# Antibody substitutions against a bacterial DUF4258 domain-containing protein

Target, a bacterial DUF4258 domain-containing protein: MARERRLPDDPIGFIQNCVRRGRILWTYHVNMRLASRFIPRETILASVDTYELVEAYPDDKHLPSYLLLARHGSEALHVLFAADIEGDNVRVVTSYRPDPREWQPDMKTRGRKP

Starting antibody Fv, numbered sequentially along each chain: VH: EVTLKESGPALVKPTQTLTLTCTFSGFSLSDSKIWGGWIRQPPGKALEWLANIYGKDDKAYNPSLKNRLTISKDTSKNQVVLTMTNMDPVDTATYYCARGLKVVFDVWGQGTMVTVSS VL: DIQMTQSPSSLSASVGDRVTITCLASEDIESYLAWYQQKPGKAPKLLIYAARYLQSGVPSRFSGSGSGTDYTLTISSLQPEDFATYYCQQLLNGVFTFGGGTKVEIK

Backbone model:
């Protein structure tokens, strides 16, 4: 496999640094999905210091992406970020509240299927 | 307790270079969550942002002033330093340093007044 | 360059009044907005971050709202200690811009 794709050495740190610097992109589709799920963009921003890795997808089609856990108050969110090292930005791909029937209580470990 | 203290000259002559130092106490600049910035306020006027420096040594500058500004940090001294070249009387202001956390300046220094005159 | 238009530039109100201060950004700033309070001779103090979240220790009579280009700071019941100048600040794409400020005077 060719190594043409640049990957972050510290994916969480890169994503957090981009969020702190306002180097973040939201697509029209993501904004529509967040609105329908009642997930404010402000919650994703306010939770930046809590980000933890859930799953990594370094081989995603367009950019490497990382599913992160974000917490604000008693609320837990999953946020999928695409990391653009060369463009020095991140893109929010999707966000949702993890279903406790599919995730362990830590919201980072997948649960068993029935 | 988190505190920030600006230090540097109170009087600078036109064309000289201003160097200001911000000393952070009660937390460490080696913490990747922490970033810092400089803001100024001319007497009786609005706040004007100057520069930021982040935990990964990324920097950002006010575009209208970027050719005159340099920001750096020394984590061993817990200091952030601002250098501004070619000072002019219109640069007379109170200069603040501030700590960044998350996406905001959450703690500010008391400010230091810098007067630029012959 | 994102420009921030803050209004009004000054206002006078009585203790107990509801006060509203507005910031208009020249483009969508994606809720990268903060509100600061500055009393005479003092450094600014953070009130609101990420457009709507109250900083620890700030009284609950302060609230932030808005999205996109339009943002509002509200003081639900003005108190004598709220005499100050208020600034909004956007921080998108690493370029920070303050509004021109709103001076609040107590009648």
């Amino acid at each position: 496999m060719a190594r043409e794709r640049r990957l972050p050495d510290d994916p969480i740190g890169f994503i957090q640094n981009c969020v702190r610097r306002g180097r973040i992109l939201w697509t029209y589709h993501v904004n529509m999905r967040l609105a329908s799920r009642f997930i404010p963009r402000e919650t994703i921003l306010a939770s930046v210091d809590t980000y933890e890795l859930v799953e990594a997808y370094p081989d995603d089609k367009h950019l490497p992406s990382y599913l992160l856990l974000a917490r604000h108050g008693s609320e837990a969110l999953h946020v999928l970020f695409a990391a653009d090292i060369e463009g020095d930005n991140v893109r929010v791909v999707t966000s949702y509240r993890p279903d406790p029937r599919e995730w362990q209580p830590d919201m980072k470990t997948r649960g068993r299927k029935p | 307790e988190v505190t920030l203290k600006e230090s540097g000259p109170a009087l600078v002559k036109p064309t000289q270079t201003l160097t200001l130092t911000c000393t952070f106490s009660g937390f460490s600049l080696s913490d990747s969550k922490i970033w810092g910035g400089w803001i100024r306020q001319p007497p009786g006027k609005a706040l004007e942002w100057l520069a930021n420096i982040y935990g990964k040594d990324d920097k950002a500058y006010n575009p209208s002033l970027k050719n005159r500004l340099t920001i750096s940090k020394d984590t061993s001294k817990n200091q952030v330093v601002l250098t501004m070249t070619n000072m002019d009387p219109v640069d007379t202001a109170t200069y603040y340093c501030a700590r960044g956390l998350k996406v905001v300046f959450d703690v500010w220094g008391q400010g230091t007044m810098v007067t630029v005159s012959s | 360059d994102i420009q921030m238009t803050q209004s009004p530039s000054s206002l006078s109100a009585s203790v107990g009044d509801r006060v509203t201060i507005t910031c208009l950004a020249s483009e969508d700033i994606e809720s990268y907005l903060a509100w600061y309070q500055q009393k005479p001779g003092k450094a600014p103090k953070l009130l609101i971050y990420a457009a709507r979240y109250l900083q620890s220790g700030v009284p609950s009579r302060f609230s932030g709202s808005g999205s996109g280009t339009d943002y509002t700071l509200t003081i639900s019941s003005l108190q004598p200690e709220d005499f100050a100048t208020y600034y909004c600040q956007q921080l998108l794409n690493g370029v920070f811009t303050f509004g021109g400020g709103t001076k609040v005077e107590i009648k």

All structures and binding effects here are model predictions, and experiments might show something different.

## Heavy K33->E, light L92->H

In the starting design, heavy K33 rested against target D49, and light L92 grazed target R21 and G22. With glutamate and histidine in their places, predicted affinity decreased sharply. The model found no reliable pose for the mutant. Repulsion between heavy E33 and target D49 was a plausible cause, though the histidine may have contributed.

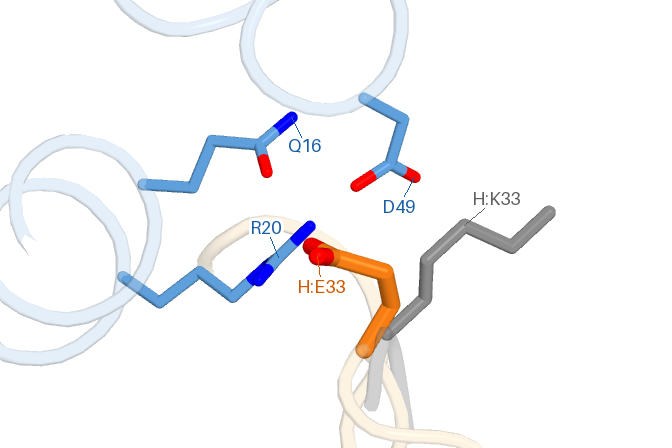
Heavy K33->E laid onto the earlier pose, with the old side chain gray, the new one orange and target Q16, R20 and D49 blue. Each close-up shows one of several predicted models, with close polar atoms joined by dashes; the text follows the consensus of the predictions, so the two can differ.

## Light R52->K, light G94->F

Light R52 lay against target P40 and formed a salt bridge with target E42, while light G94 shared a backbone hydrogen bond with target R21. By the model, this mutant was less likely to bind than the start. Light F94 kept the backbone bond and added packing against target R21, but light K52 met only target E42, without the bridge. Heavy D58 also lost its hydrogen bond to target N17. Either polar loss could have outweighed the added packing.

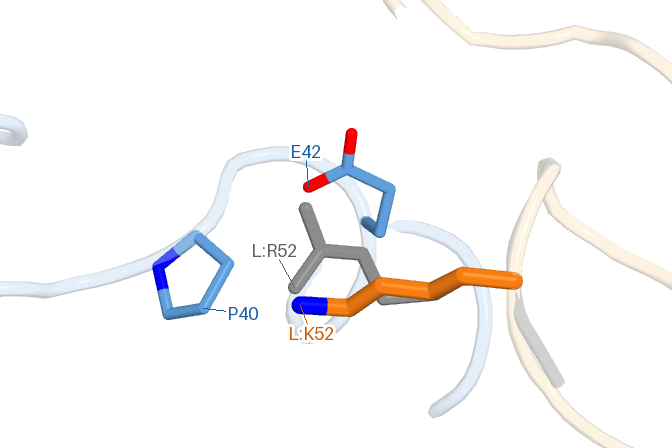
Light R52->K beside target P40 and E42.

## Light Y32->W

Light Y32 sat among target G22, I24 and L45 and hydrogen-bonded to the backbone of target V19. Tryptophan here decreased predicted affinity. The larger ring touched all these residues but made no hydrogen bond, suggesting that the site rewarded the tyrosine hydroxyl as well as its ring.

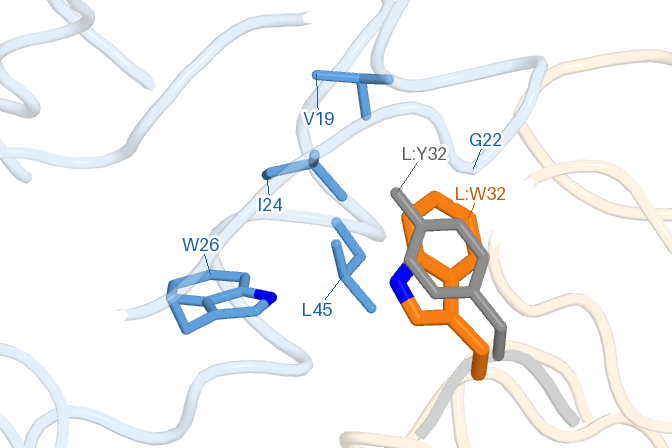
Light Y32->W among target V19, G22, I24, W26 and L45.

## Light R52->T, light Y53->D

Next to light R52 and its salt bridge to target E42, light Y53 covered target E42, T43, A46 and H72, hydrogen-bonding to the threonine. Changing the pair to threonine and aspartate made binding far less likely, by the model. No dependable pose emerged. Removing a positive charge and adding a negative one near target E42 probably hurt, as may losing the ring.

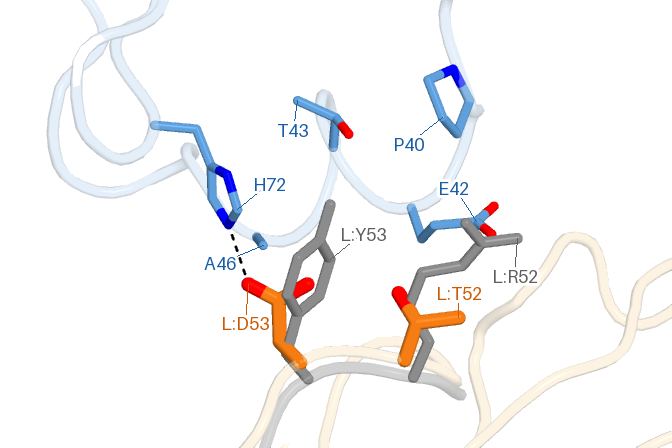
Light Y53->D and R52->T with target P40, E42, T43, A46 and H72.

## Heavy K56->Y, heavy L101->Y, light Y32->Q, light Y53->Q

Tyrosines replaced heavy K56, which had no lasting target contact, and heavy L101, which brushed target D49. Glutamines replaced light Y32 and Y53, which packed around target I24 and A46 respectively. A large decrease in predicted affinity followed, and the model could not place the antibody with confidence. Losing both light-chain rings was a likely cause, though the heavy substitutions could not be excluded.

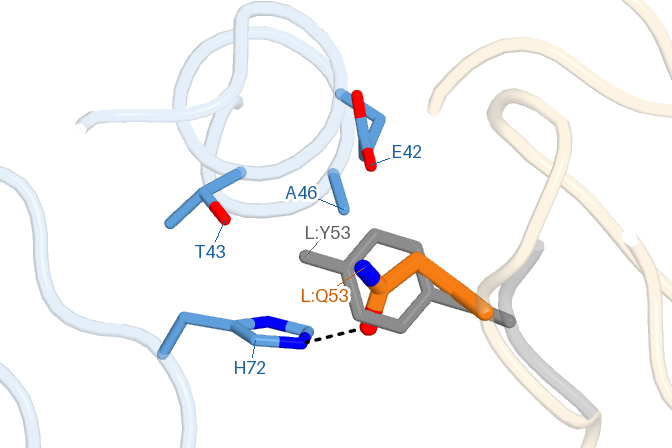
Light Y53->Q facing target E42, T43, A46 and H72.

## Light E30->N

Light E30 lay against target W26 and R41, with a hydrogen bond to the tryptophan. Asparagine increased predicted affinity greatly, and this mutant became the running best. Light N30 still touched target W26 but now hydrogen-bonded to target R41, and light L91 settled against target R21 and G22. A short, neutral amide apparently fitted better than the longer acid, despite the arginine nearby.

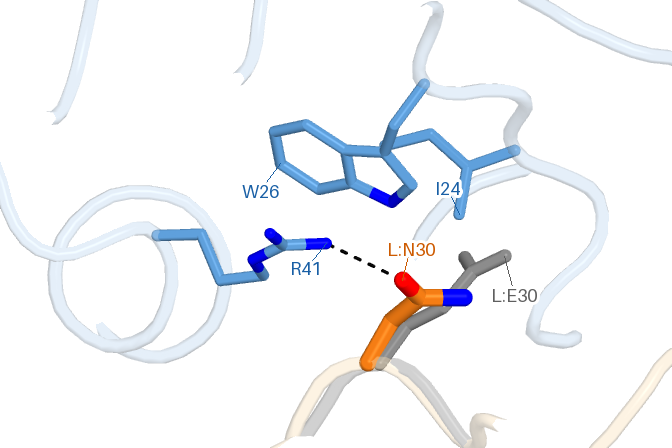
Light E30->N near target I24, W26 and R41.

## Heavy S32->D, heavy V103->I, light R52->T, light Y53->P

Heavy S32 made a backbone hydrogen bond to target R20, and heavy V103 skimmed target V19 and R20. Light R52 touched target E42, beside the patch covered by light Y53. Predicted affinity decreased relative to the running best.

Heavy I103 packed against target V19, R20 and L45, and light T52 stayed on target E42. However, heavy D32 lost the backbone bond, light P53 hardly reached the target, and light S31 lost its hydrogen bond to target E42. These losses seemingly outweighed the gains.

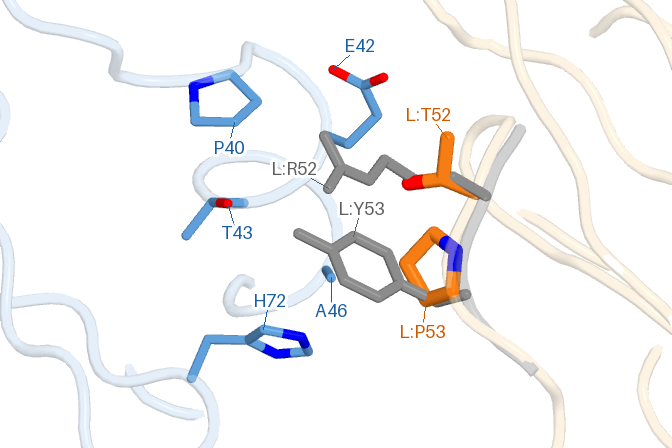
Light Y53->P and R52->T with target P40, E42, T43, A46 and H72.

## Heavy G55->Y

Heavy G55, in CDR-H2, had no stable contact with the target. Tyrosine left predicted affinity essentially unchanged, and the running best stood. Heavy Y55 gained a backbone hydrogen bond to target N17 while heavy D58 stopped packing against target R21, so the effects may have cancelled.

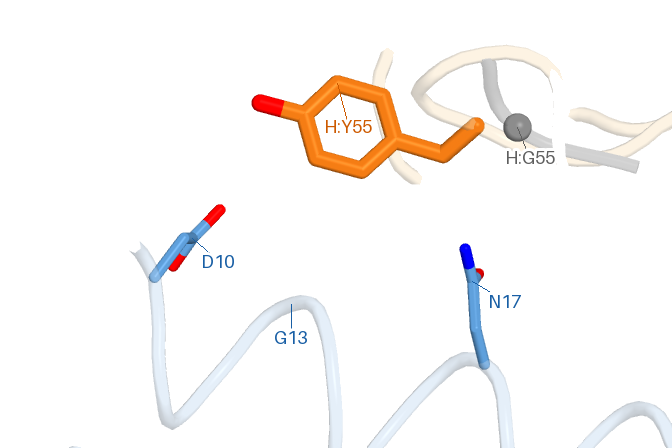
Heavy G55->Y near target D10, G13 and N17.

## Heavy K33->T, heavy G55->H, light N30->D, light Y53->T

Heavy K33 touched target D49, heavy G55 was free, light N30 met target W26 and R41, and light Y53 covered the patch around target T43. The model rated the mutant less likely to bind. Heavy T33 kept its contact, heavy H55 found none, and light D30 and D28 formed salt bridges with target R41. Light T53 only grazed target A46 and H72. The lost ring or the return of an acid at light 30 could explain the decrease.

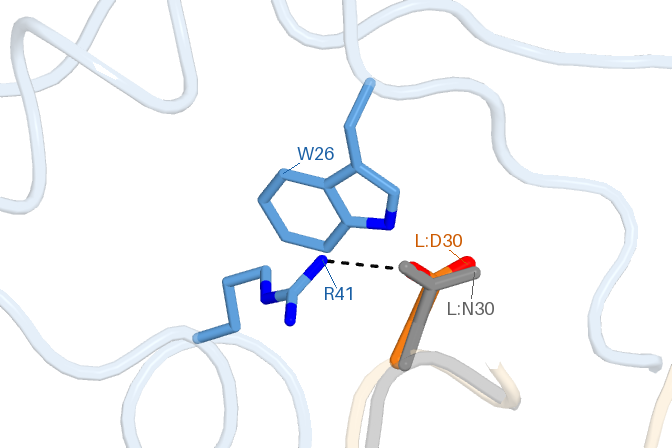
Light N30->D beside target W26 and R41.

## Heavy K102->E

Heavy K102, in CDR-H3, leaned on target V48. Reversing its charge decreased predicted affinity steeply and left no trustworthy pose. Lysine offers a long hydrocarbon stem and a positive tip, whereas glutamate probably packed less well and was repelled by nearby target D49.

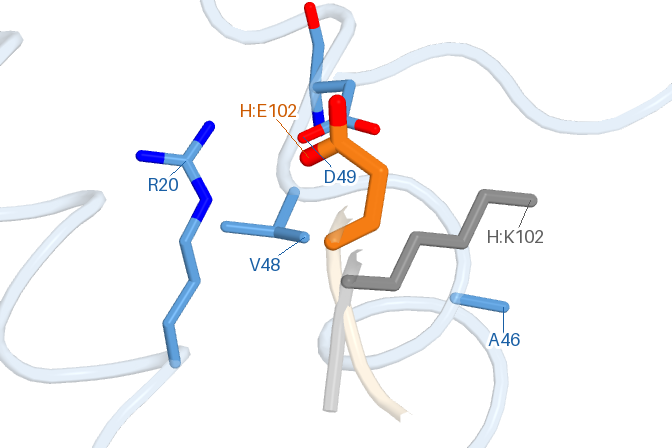
Heavy K102->E laid onto the earlier pose, with target R20, A46, V48 and D49.

## Heavy G55->Y, heavy A60->D

Neither heavy G55 nor heavy A60 had a persistent partner on the target. With tyrosine and aspartate there, predicted affinity increased, and both substitutions entered the running best. Heavy Y55 again made its backbone hydrogen bond to target N17, and heavy D60 formed salt bridges with target R21 and R23. Since the tyrosine alone had been neutral, the gain likely came from placing an acid beside these arginines.

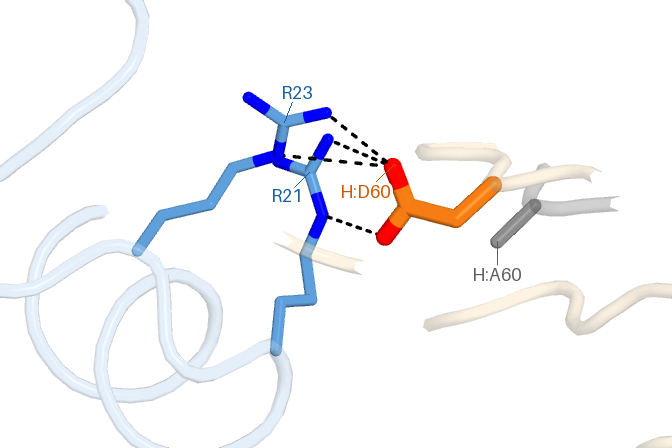
Heavy A60->D with target R21 and R23.

## Light D28->S, light Y53->M, light L91->G, light L92->Y

Light D28 brushed target R41, and light Y53 covered target E42, T43, A46 and H72. In CDR-L3, light L91 lay on target R21 and G22, while light L92 just reached the latter. This mutant was more likely to bind, by the model, and became the running best.

Light Y92 packed against target G22 and I24 and hydrogen-bonded to the isoleucine's backbone. Light M53 retained target E42 and A46, light G91 barely met the target, and light S28 lost contact. Light Y32 and A50 gained packing, although heavy D60 lost its bridge to target R23. The new tyrosine was a plausible contributor, but no substitution was tested alone.

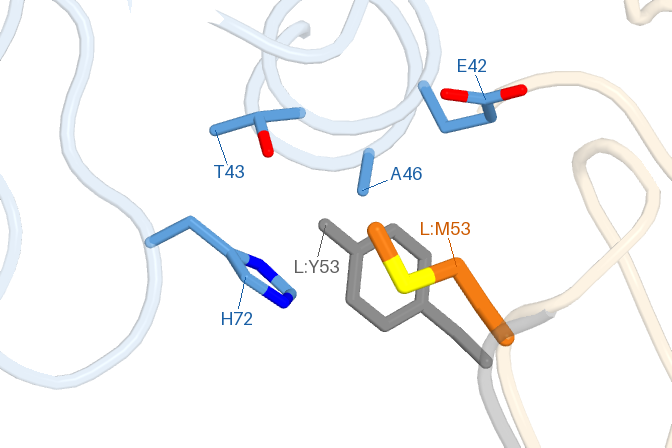
Light Y53->M facing target E42, T43, A46 and H72.

## Heavy I34->K, heavy L101->K, light M53->L, light Y92->K

Heavy I34 had no regular target contact, and heavy L101 skimmed target D49. Light M53 rested on target E42 and A46, and light Y92 on target G22 and I24. Predicted affinity held about level, so the running best was kept. The heavy lysines added no contacts of their own, and light L53 and K92 touched the target only faintly. Heavy K102 gained packing on target A46, but the contacts did not really explain why the losses cost so little.

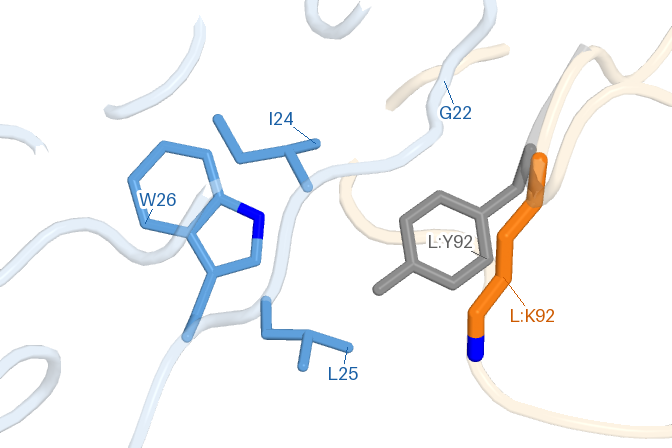
Light Y92->K near target G22, I24, L25 and W26.

## Heavy Y55->I, heavy D60->W, heavy V103->W, light N30->D

Heavy Y55 bonded to target N17, heavy D60 paired with target R21, heavy V103 touched target V19, and light N30 met target W26 and R41. The model judged the mutant much less likely to bind and gave no reliable pose. Tryptophan may have crowded the site at heavy 103, while losing the heavy 60 acid and introducing one at light 30 could have added to the cost.

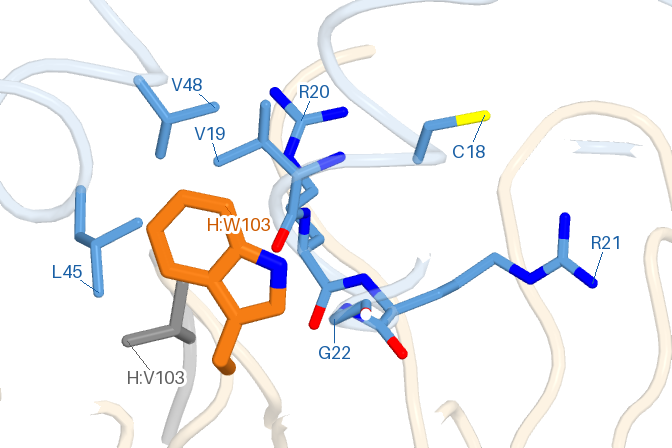
Heavy V103->W laid onto the earlier pose, near target V19, R20, L45 and V48.

## Heavy Y54->K, heavy K59->E

Heavy Y54 lay against target R20 and R21, and heavy K59 grazed the latter. Predicted affinity decreased markedly with lysine and glutamate in their places. The pose was uncertain. Aromatic rings pack well against arginine, whereas lysine would face like charges, so heavy K54 was the likelier cause, though it was not isolated.

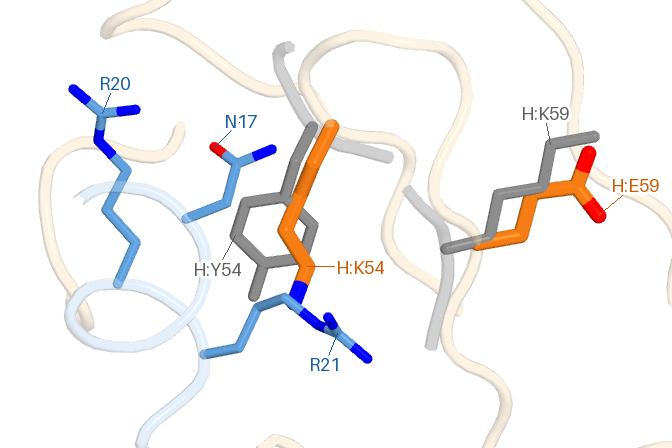
Heavy Y54->K and K59->E laid onto the earlier pose, with target N17, R20 and R21.

## Light R52->S, light M53->I

Light R52 formed a salt bridge with target E42, and light M53 touched target E42 and A46. By the model, this mutant was about as likely to bind as the running best, which stayed. Light S52 scarcely reached target E42, light I53 packed only on that residue, and light N30 lost its hydrogen bond to target R41. The salt bridge thus appeared dispensable in this background.

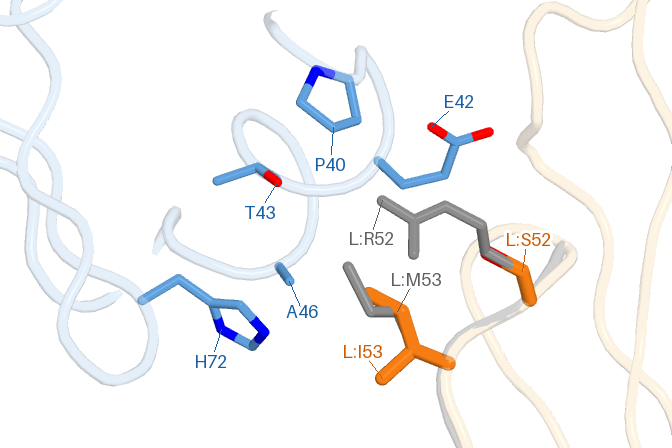
Light M53->I and R52->S with target P40, E42, T43, A46 and H72.

## Heavy Y54->W, heavy Y55->Q, light S31->Y, light A51->N

Heavy Y54 contacted target R20 and R21, and heavy Y55 bonded to target N17. Light S31 hydrogen-bonded to target E42, which light A51 only brushed. There was little change in predicted affinity, and the substitutions were not kept.

Heavy W54 held both arginines, and heavy Q55 touched target R20. Light Y31 lay on target R41 and E42, and light N51 hydrogen-bonded to that glutamate. Losses elsewhere, including the bond from heavy S32 to target R20, may have offset the new contacts.

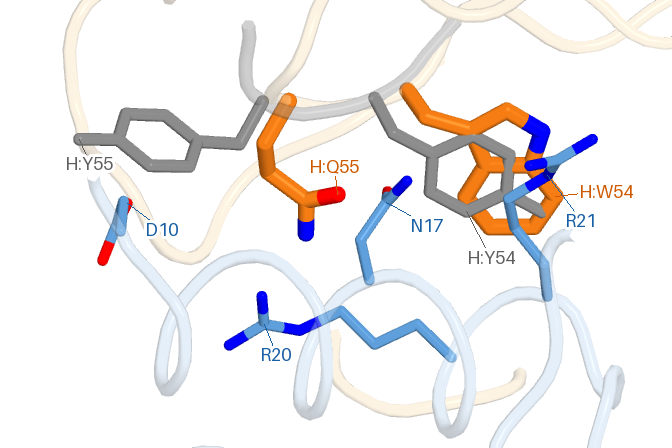
Heavy Y54->W and Y55->Q near target D10, N17, R20 and R21.

## Heavy Y55->F, heavy D58->G, heavy K102->F, light M53->V

Heavy Y55 and D58 hydrogen-bonded to target N17, and the aspartate also paired with target R21. Heavy K102 rested on target V48, and light M53 on target E42 and A46. Together the substitutions greatly decreased predicted affinity.

Heavy F102 packed against target V48 and D49, with a backbone hydrogen bond to the latter, and light V53 kept only target A46. Heavy F55 barely reached target N17, heavy G58 lost contact, and heavy Y54 came away from target R20. The loosening of CDR-H2 was a likely reason, though losing the lysine's charge may also have mattered.

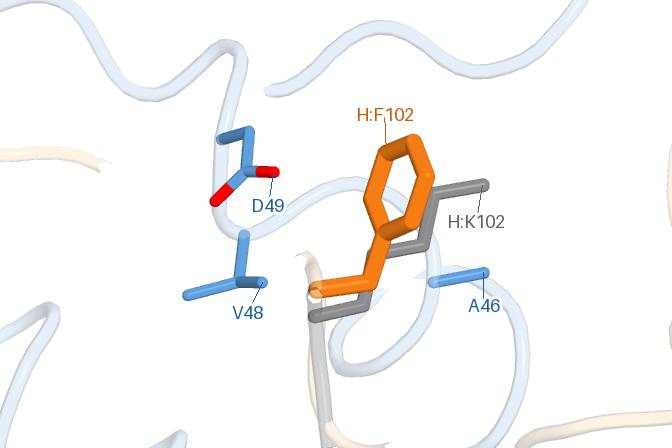
Heavy K102->F beside target A46, V48 and D49.

## Heavy G55->Y and A60->D with light D28->S, E30->N, Y53->M, L91->G and L92->Y

The best design overall carried these substitutions, and its predicted affinity was far higher than that of the start.

Final sequence: VH: EVTLKESGPALVKPTQTLTLTCTFSGFSLSDSKIWGGWIRQPPGKALEWLANIYYKDDKDYNPSLKNRLTISKDTSKNQVVLTMTNMDPVDTATYYCARGLKVVFDVWGQGTMVTVSS VL: DIQMTQSPSSLSASVGDRVTITCLASESINSYLAWYQQKPGKAPKLLIYAARMLQSGVPSRFSGSGSGTDYTLTISSLQPEDFATYYCQQGYNGVFTFGGGTKVEIK

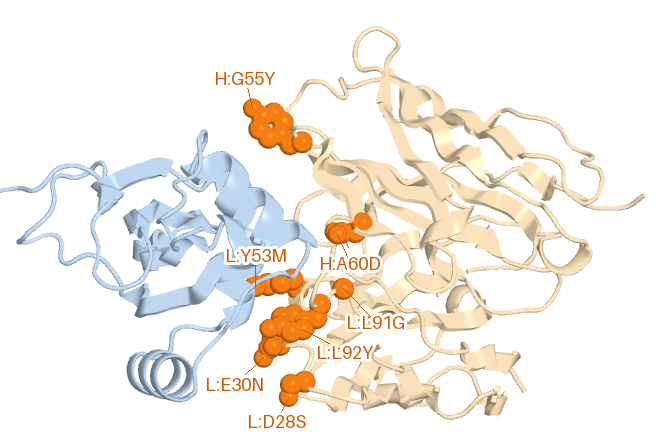
The final complex, with the target pale blue, the binder pale orange and side chains that differ from the start as orange spheres.

Against target N17, R20 and R21, the predictions favored an aromatic ring at heavy 54 and acids at heavy 58 and 60. They preferred tyrosine at light 32, bonded to the backbone of target V19, and neutral asparagine at light 30, beside target W26 and R41. Near target V48 and D49, they favored lysine at heavy 102.

Other positions looked more flexible. Light 53 accepted tyrosine or a sizeable aliphatic side chain over target E42 and A46, while light R52 and Y92 made good contacts but could be replaced in some combinations at little predicted cost.

Single substitutions argued against glutamate at heavy 102 or light 30, and against tryptophan at light 32. Less certainly, because they came in combinations, the predictions also disfavored an acid at heavy 33, lysine at heavy 54, tryptophan at heavy 103, removal of the CDR-H2 acids, and proline or a small or strongly polar residue at light 53.